The chemical problem at this site was its mixed surface. Acidic and basic side chains lay among aromatic and aliphatic ones on a set of helices, so a binder had to cover nonpolar patches without leaving the neighbouring charges buried and unpaired. The target was the TPR repeat-containing protein slr0751 from Planktothrix pseudagardhii, or possibly one domain of it.

Target sequence: MHQLKRYEEALMAYDKALEIQKKDYLVWYNRGNALYNLGRYQDAIASYDEAIYQQMNHAESWYSRGNAFVNLKQYPEAISSYDKALQYHPDYKAAIQAKEQAEKQIQDVNINLNSTFE

Starting design, a helical minibinder of 89 residues: MSAEERSLRRLAEFAVRVVRGELDAREFREEFEELLEELGPEAIGEALRELLRRAKDEDARRRVEYMIDSWEEYILRLRLRARRRLREQ

In silico complex, binder last:
């Protein structure tokens, strides 16, 4: 079975589940993961935001939201999301590493701007 | 009624809807951001802290904490967008 078709089928199943239980943050989180794997990063962020709205301290939703922002090259928003993941799970190694990588992207932009306009 | 009193009343009415669970996250974000643009960030922050003190149960407290967090992120996001737009020009 094609991997993209699996994510699309999962998305349909999550939407049906949410018609019954709109407050289920794990379904919103998993729906975001399906959207992320389909490359629909803005939609994934919206779904992770629903998960966070229902369960603000769900560190995985914050981390995954950050990853979606990285794919959109929105690094400050990614860093903010990773900071929230680390607020609720300080030893979340994946979020620590992802935050460091996003910070390097911002630093590289600043260095290039300084070199161009000195 | 002063603009400040009207604005605080609008925030309180919105906050009651949030505490009661009448909004989803999309509706919350759209309506809350409109209020932020109308009221100013500091007015909302003070009222939200008072609502947190008045929360009667854990679910109400968690929803007000989400509002406070969203208020802080909105301010951060606005400042970051302005700075990014200048750098990318």
């Amino acid at each position: 079975m094609h991997q993209l078709k699996r994510y699309e089928e999962a998305l349909m199943a999550y939407d049906k589940a949410l018609e019954i239980q709109k407050k289920d943050y794990l379904v919103w989180y998993n729906r975001g993961n399906a959207l992320y794997n389909l490359g629909r990063y803005q939609d994934a962020i919206a779904s992770y935001d629903e998960a966070i709205y229902q369960q603000m301290n769900h560190a995985e939703s914050w981390y995954s939201r950050g990853n979606a922002f990285v794919n959109l090259k929105q690094y400050p928003e990614a860093i903010s999301s990773y900071d929230k993941a680390l607020q609720y799970h300080p030893d979340y190694k994946a979020a620590i590493q992802a935050k460091e990588q996003a910070e390097k992207q911002i630093q590289d932009v600043n260095i290039n701007l300084n070199s161009t306009f000195e | 009624m002063s603009a400040e009193e009207r604005s605080l009343r609008r925030l309180a009415e919105f906050a009651v809807r949030v505490v009661r669970g009448e909004l989803d996250a999309r509706e919350f974000r759209e309506e809350f951001e409109e209020l932020l643009e109308e009221l100013g960030p500091e007015a909302i922050g003070e009222a939200l802290r008072e609502l947190l003190r008045r929360a009667k149960d854990e679910d109400a407290r968690r929803r007000v904490e989400y509002m406070i967090d969203s208020w802080e992120e909105y301010i951060l996001r606005l400042r970051l967008r302005a700075r990014r737009r200048l750098r990318e020009q």

All structures and binding outcomes here were predicted by computer, and none was measured. The starting design, which served as the current lead at the outset, had no reliable placement on the target.

The first mutant combined F28V in binder helix 2 with L80V in helix 4. Neither original residue had a contact that could be assigned. With these edits, the prediction was that binding would be compromised, and they were dropped. The mutant also lacked a dependable pose, so the effect of shrinking the two nonpolar side chains could not be traced.

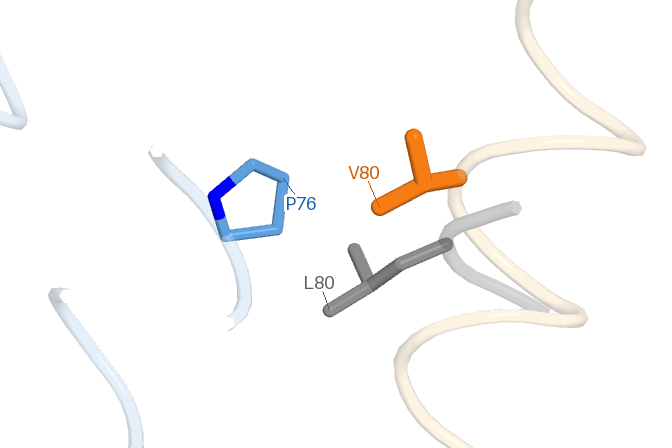
The binder's L80V edit near target P76, with the old side chain in gray, the new one in orange and target residues in blue. Here and below, any dashes link polar atoms that lie close in one sampled model; the text follows the consensus of the predictions, so the two can differ.

Y66K replaced a tyrosine in binder helix 4 that likewise had no known partner. The edit weakened predicted affinity and was not kept. It exchanged an aromatic ring for a flexible, positively charged chain, but the placement remained uncertain and no contact explained the loss.

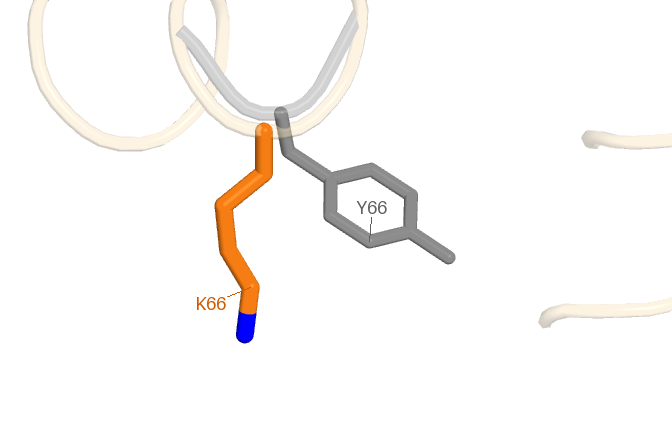
Y66K, with the old binder laid onto the new pose and no target residue near enough to draw.

R26T and F28V shortened two side chains in binder helix 2, both without defined contacts. In silico, the pair lowered affinity, and the current lead stayed. The mutant had no settled position either, and the lost charge could not be separated from the lost ring.

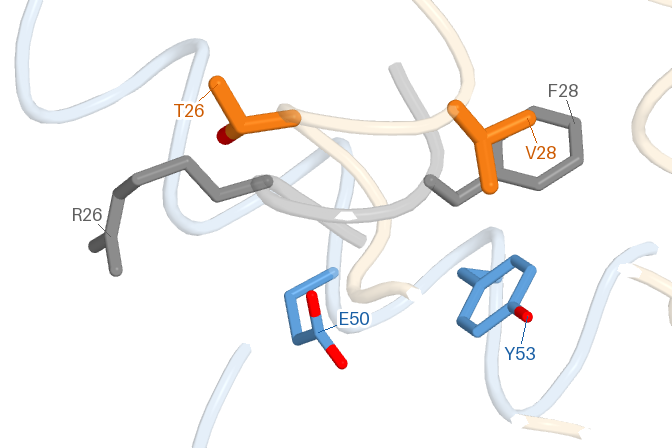
R26T and F28V, shown with target E50 and Y53.

R63M removed a positive charge from binder helix 4, where the arginine had no established partner. As a variant of the current lead, it was predicted to be a weaker binder and was set aside. Methionine kept a long, flexible side chain, but no trustworthy interface emerged to interpret.

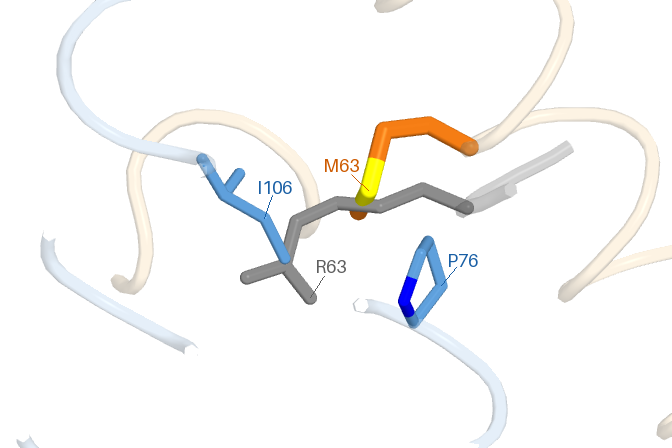
R63M, with the old binder laid onto the new pose beside target P76 and I106.

A25D and R26Y changed neighbouring residues in binder helix 2, neither yet placed against the target. The predicted outcome was a loss of affinity, and both were discarded. The pair made this stretch more negative, though the docking was too uncertain to say whether that mattered.

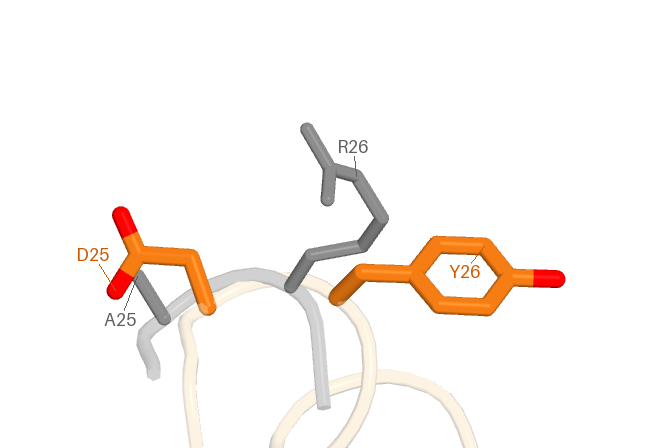
A25D and R26Y, with the old binder laid onto the new pose and no target residue within drawing range.

The next mutant paired F28V with Y66F, altering two aromatic binder residues that had no assigned contacts. With both edits, binding was expected to be greatly improved, and this mutant became the current lead. A credible pose appeared, in which binder V28 lay against target Y53 and binder F66 against target D49, I52 and Y53.

Removing the hydroxyl at position 66 may have let the ring sit on this patch without burying a polar group, while the smaller valine may have left room for the target's tyrosine. F28V had not helped alongside L80V or R26T, but Y66F was not tested alone, so the credit belonged to the pair.

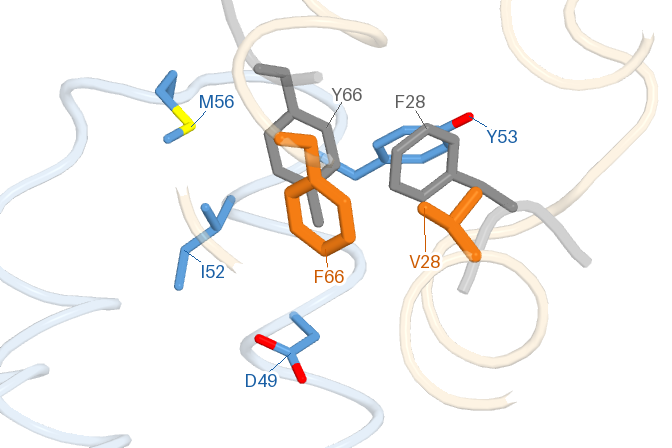
Y66F and F28V, shown with target D49, I52, Y53 and M56.

R62S and E65R both fell in binder helix 4. Binder R62 had hydrogen-bonded to the backbone of target Y53 and rested on Y53 and Q54, whereas binder E65 had only grazed target M56. The edits sharply weakened predicted affinity and were rejected. The pose was no longer reliable. Serine was probably too short to replace the arginine's hydrogen bond and packing, although the charge reversal at binder position 65 could also have contributed.

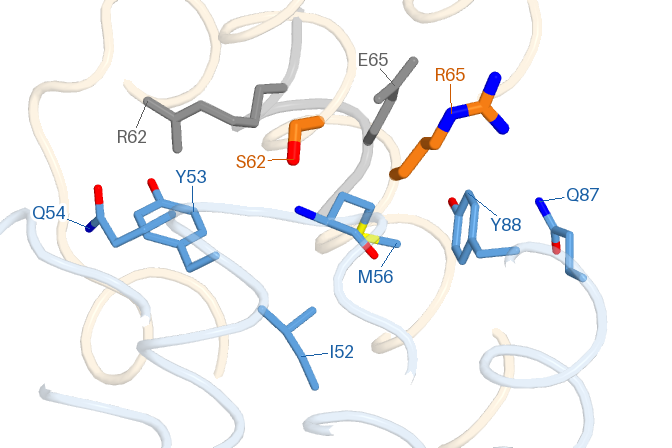
R62S and E65R, shown with target I52, Y53, Q54, M56, Q87 and Y88.

R63F and L76F put two aromatic rings on binder helix 4, where R63 had leaned on target Y53 and L76 on target S80. In silico, they lowered affinity by a large margin, so the current lead stood. No dependable pose survived. Either rigid ring might have crowded a spot that suited a more adaptable side chain.

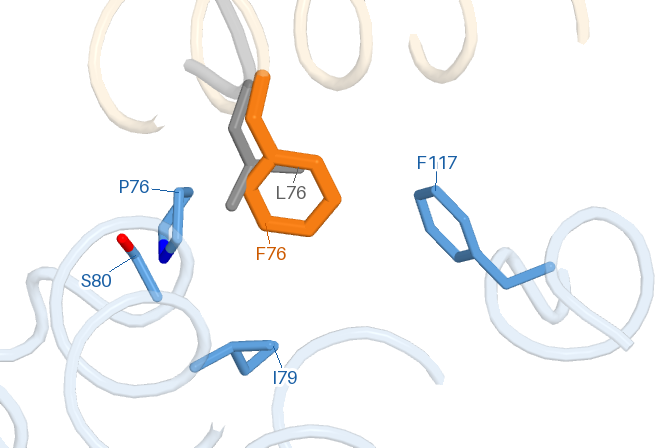
L76F, with the mutant laid onto the earlier design's pose near target P76, I79, S80 and F117.

V18A trimmed a residue in binder helix 1 that had made no consistent contact with the target. This variant was modelled as a weaker binder than the current lead and was not adopted. The alanine brushed target Y53, and binder E72 gained a salt bridge with target K84. These additions did not explain the loss.

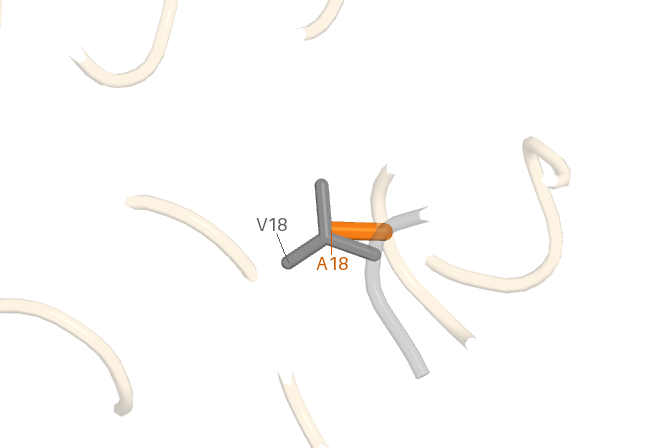
V18A, with no target residue close enough to be drawn.

L23A, in a binder loop, came with R62L. Binder L23 had made a backbone hydrogen bond to target Y53, while binder R62 had bonded to that tyrosine's backbone and lain against target Y53 and Q54. The computed outcome was a loss of affinity, and neither edit was retained. A23 kept the backbone bond, which needed no particular side chain. L62 instead touched target M56, and binder E73 lost its packing against target S80. As with serine at position 62, losing the arginine's hydrogen bond was a plausible cause, though again a second edit was present.

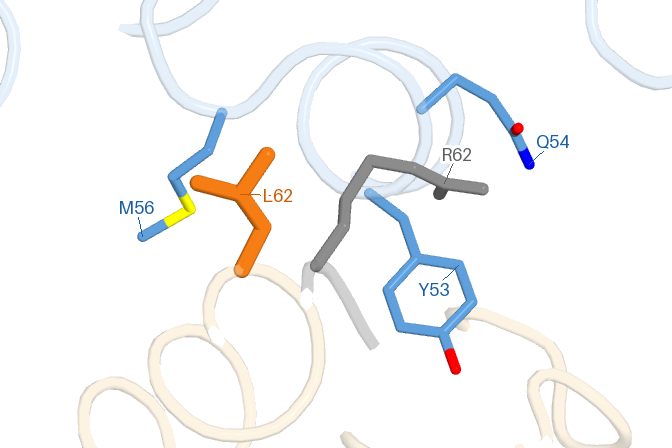
R62L, shown with target Y53, Q54 and M56.

L23M was combined with E73K in binder helix 4. Beyond the backbone bond from L23 to target Y53, the contacts at stake were those of E73: a salt bridge to target R65, a hydrogen bond to target S80 and packing against target E77 and S80. With these edits, the model indicated that binding would be severely compromised, and they were abandoned. The binder lost its defined placement. A lysine facing the target's arginine would turn attraction into repulsion, making E73K the likelier cause, although L23M could not be cleared.

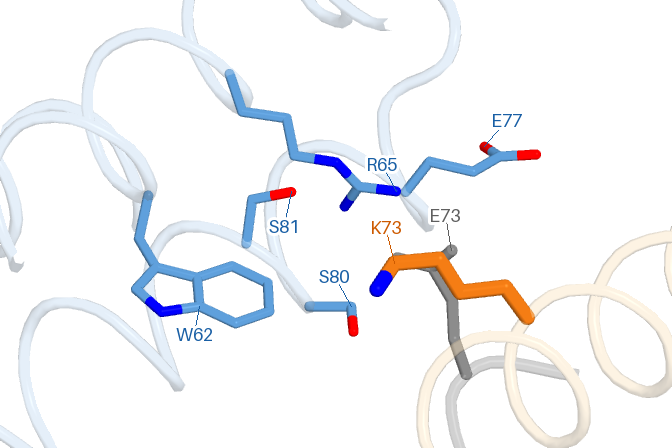
E73K, shown with target W62, R65, E77, S80 and S81.

F66M and D69Y altered the middle of binder helix 4. F66 had covered target D49, I52 and Y53, and D69 had touched target M56 and W62 while forming a salt bridge with target K84. The pair greatly weakened predicted affinity and went no further. The pose became uncertain. Methionine may have been a poor substitute for the flat ring, or tyrosine may have been too bulky beside the target's tryptophan.

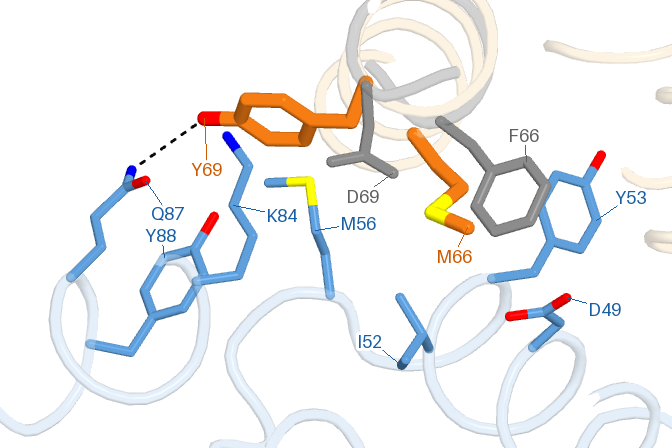
D69Y and F66M, shown with target D49, I52, Y53, M56, K84, Q87 and Y88.

K56S changed a binder loop residue with no lasting target contact, and D69A removed the aspartate that had met target M56, W62 and K84. In silico, the two raised affinity, and this mutant became the current lead. S56 remained away from the interface. A69 kept contact with target W62 and gave up the salt bridge, while binder E65 and F66 both packed against target M56.

A small nonpolar residue may have suited this spot better than a partly buried carboxylate, allowing its neighbours to settle closer. That reading also fitted the result with the bulky tyrosine and suggested that the aspartate's salt bridge was dispensable. An indirect contribution from K56S remained possible.

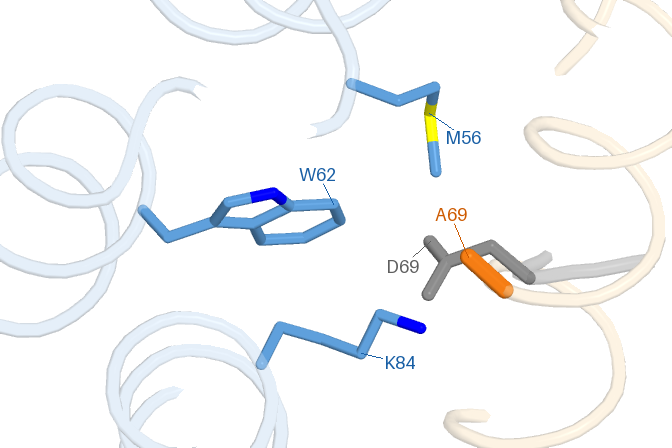
D69A, shown with target M56, W62 and K84.

R26T and L80V were then tried together. Binder R26 had only skimmed target E50, and binder L80 had rested on target P76. The variant was predicted to be a much weaker binder, leaving the current lead in place. It had no reliable pose. Valine may have fallen short of the proline, or removing a positive charge near the acidic E50 may have hurt. Both β-branched replacements also favor helices less than the original residues. Each had appeared in an earlier unsuccessful pair, but neither was isolated.

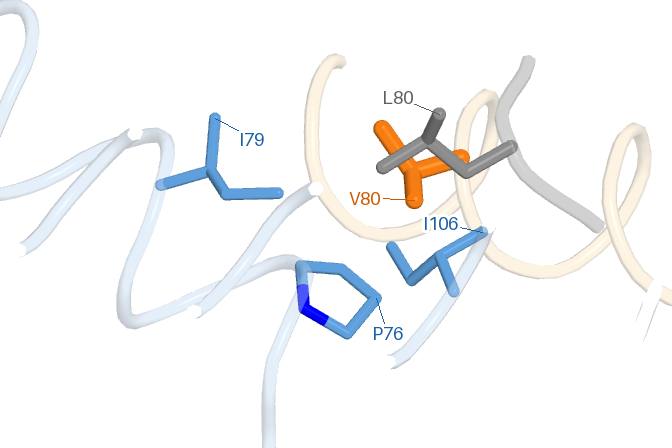
L80V, with the mutant laid onto the earlier design's pose near target P76, I79 and I106.

V18A returned, now on a background containing K56S and D69A, where binder V18 still had no regular target contact. The predicted outcome was a gain of affinity, and the mutant became the current lead. A18 again brushed target Y53, while binder E65 lost its packing against target M56. The contacts did not account for the gain. Since the same edit had been unfavorable before, its effect appeared to depend on the rest of the binder.

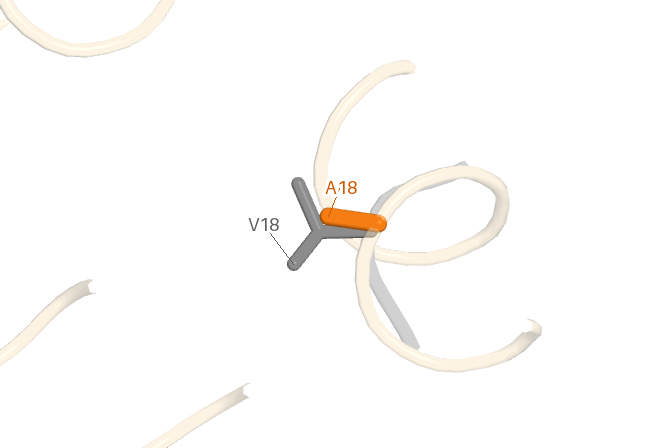
V18A on this background, with no target residue near enough to draw.

F14V shrank another residue in binder helix 1 that had no persistent contact with the target. With this edit, binding was expected to be compromised, and it was not carried forward. V14 also stayed off the target, but other contacts shifted. Binder R63 gained a hydrogen bond to the backbone of target Y53, binder R29 lost its packing against target D49, and binder E73 lost its hydrogen bond to target S80. The phenylalanine may have helped hold the binder's helices in register.

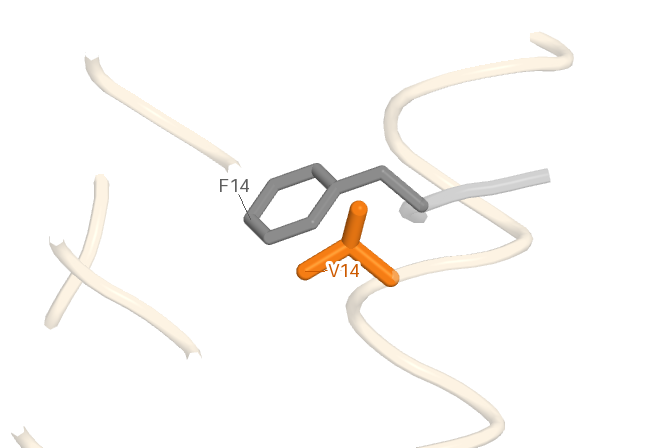
F14V, with no target residue within drawing range.

The best design overall carried V18A, F28V, K56S, Y66F and D69A. It was predicted to bind far better than the starting design, with a confidently modelled interface.

Final design: MSAEERSLRRLAEFAVRAVRGELDAREVREEFEELLEELGPEAIGEALRELLRRASDEDARRRVEFMIASWEEYILRLRLRARRRLREQ

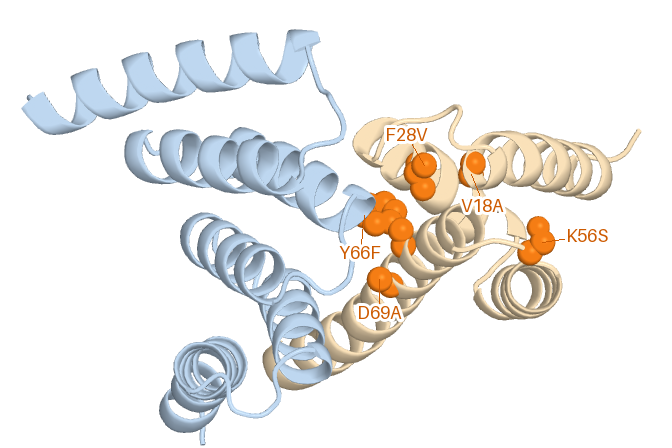
The whole final complex, with the target in pale blue, the binder in pale orange and side chains that differ from the start as orange spheres.

The predictions favored a binder that enclosed target Y53. Binder A25, V28, R63 and F66 packed around it, the backbone of binder L23 hydrogen-bonded to it, and binder R62 bonded to its backbone. The preferred combination was a compact nonpolar residue at binder position 28, a phenylalanine at 66 that also covered target I52 and M56, a long hydrogen-bond donor at 62, and a small residue at 69 against target W62. Further along, binder L76 lay on target I79 and S80, and binder L80 on target P76 and I106.

Around these contacts, the modelled interface paired opposite charges: binder E73 with target R65, binder R29 with target D49, binder E72 with target K84, and binder R77 with target E77. Of these, only E73 was edited. Like charges remained close between binder D24 and target E50, binder R29 and target R65, and binder R63 and target K23, and relieving them was not tested in isolation on a reliably placed design.

The predictions disfavored mutants that removed the binder's R62, reversed the charge at 73, put aromatic bulk at 63, 69 or 76, or shortened L80, though all of that evidence came from paired edits. They also favored keeping binder F14, even though it made no steady contact with the target.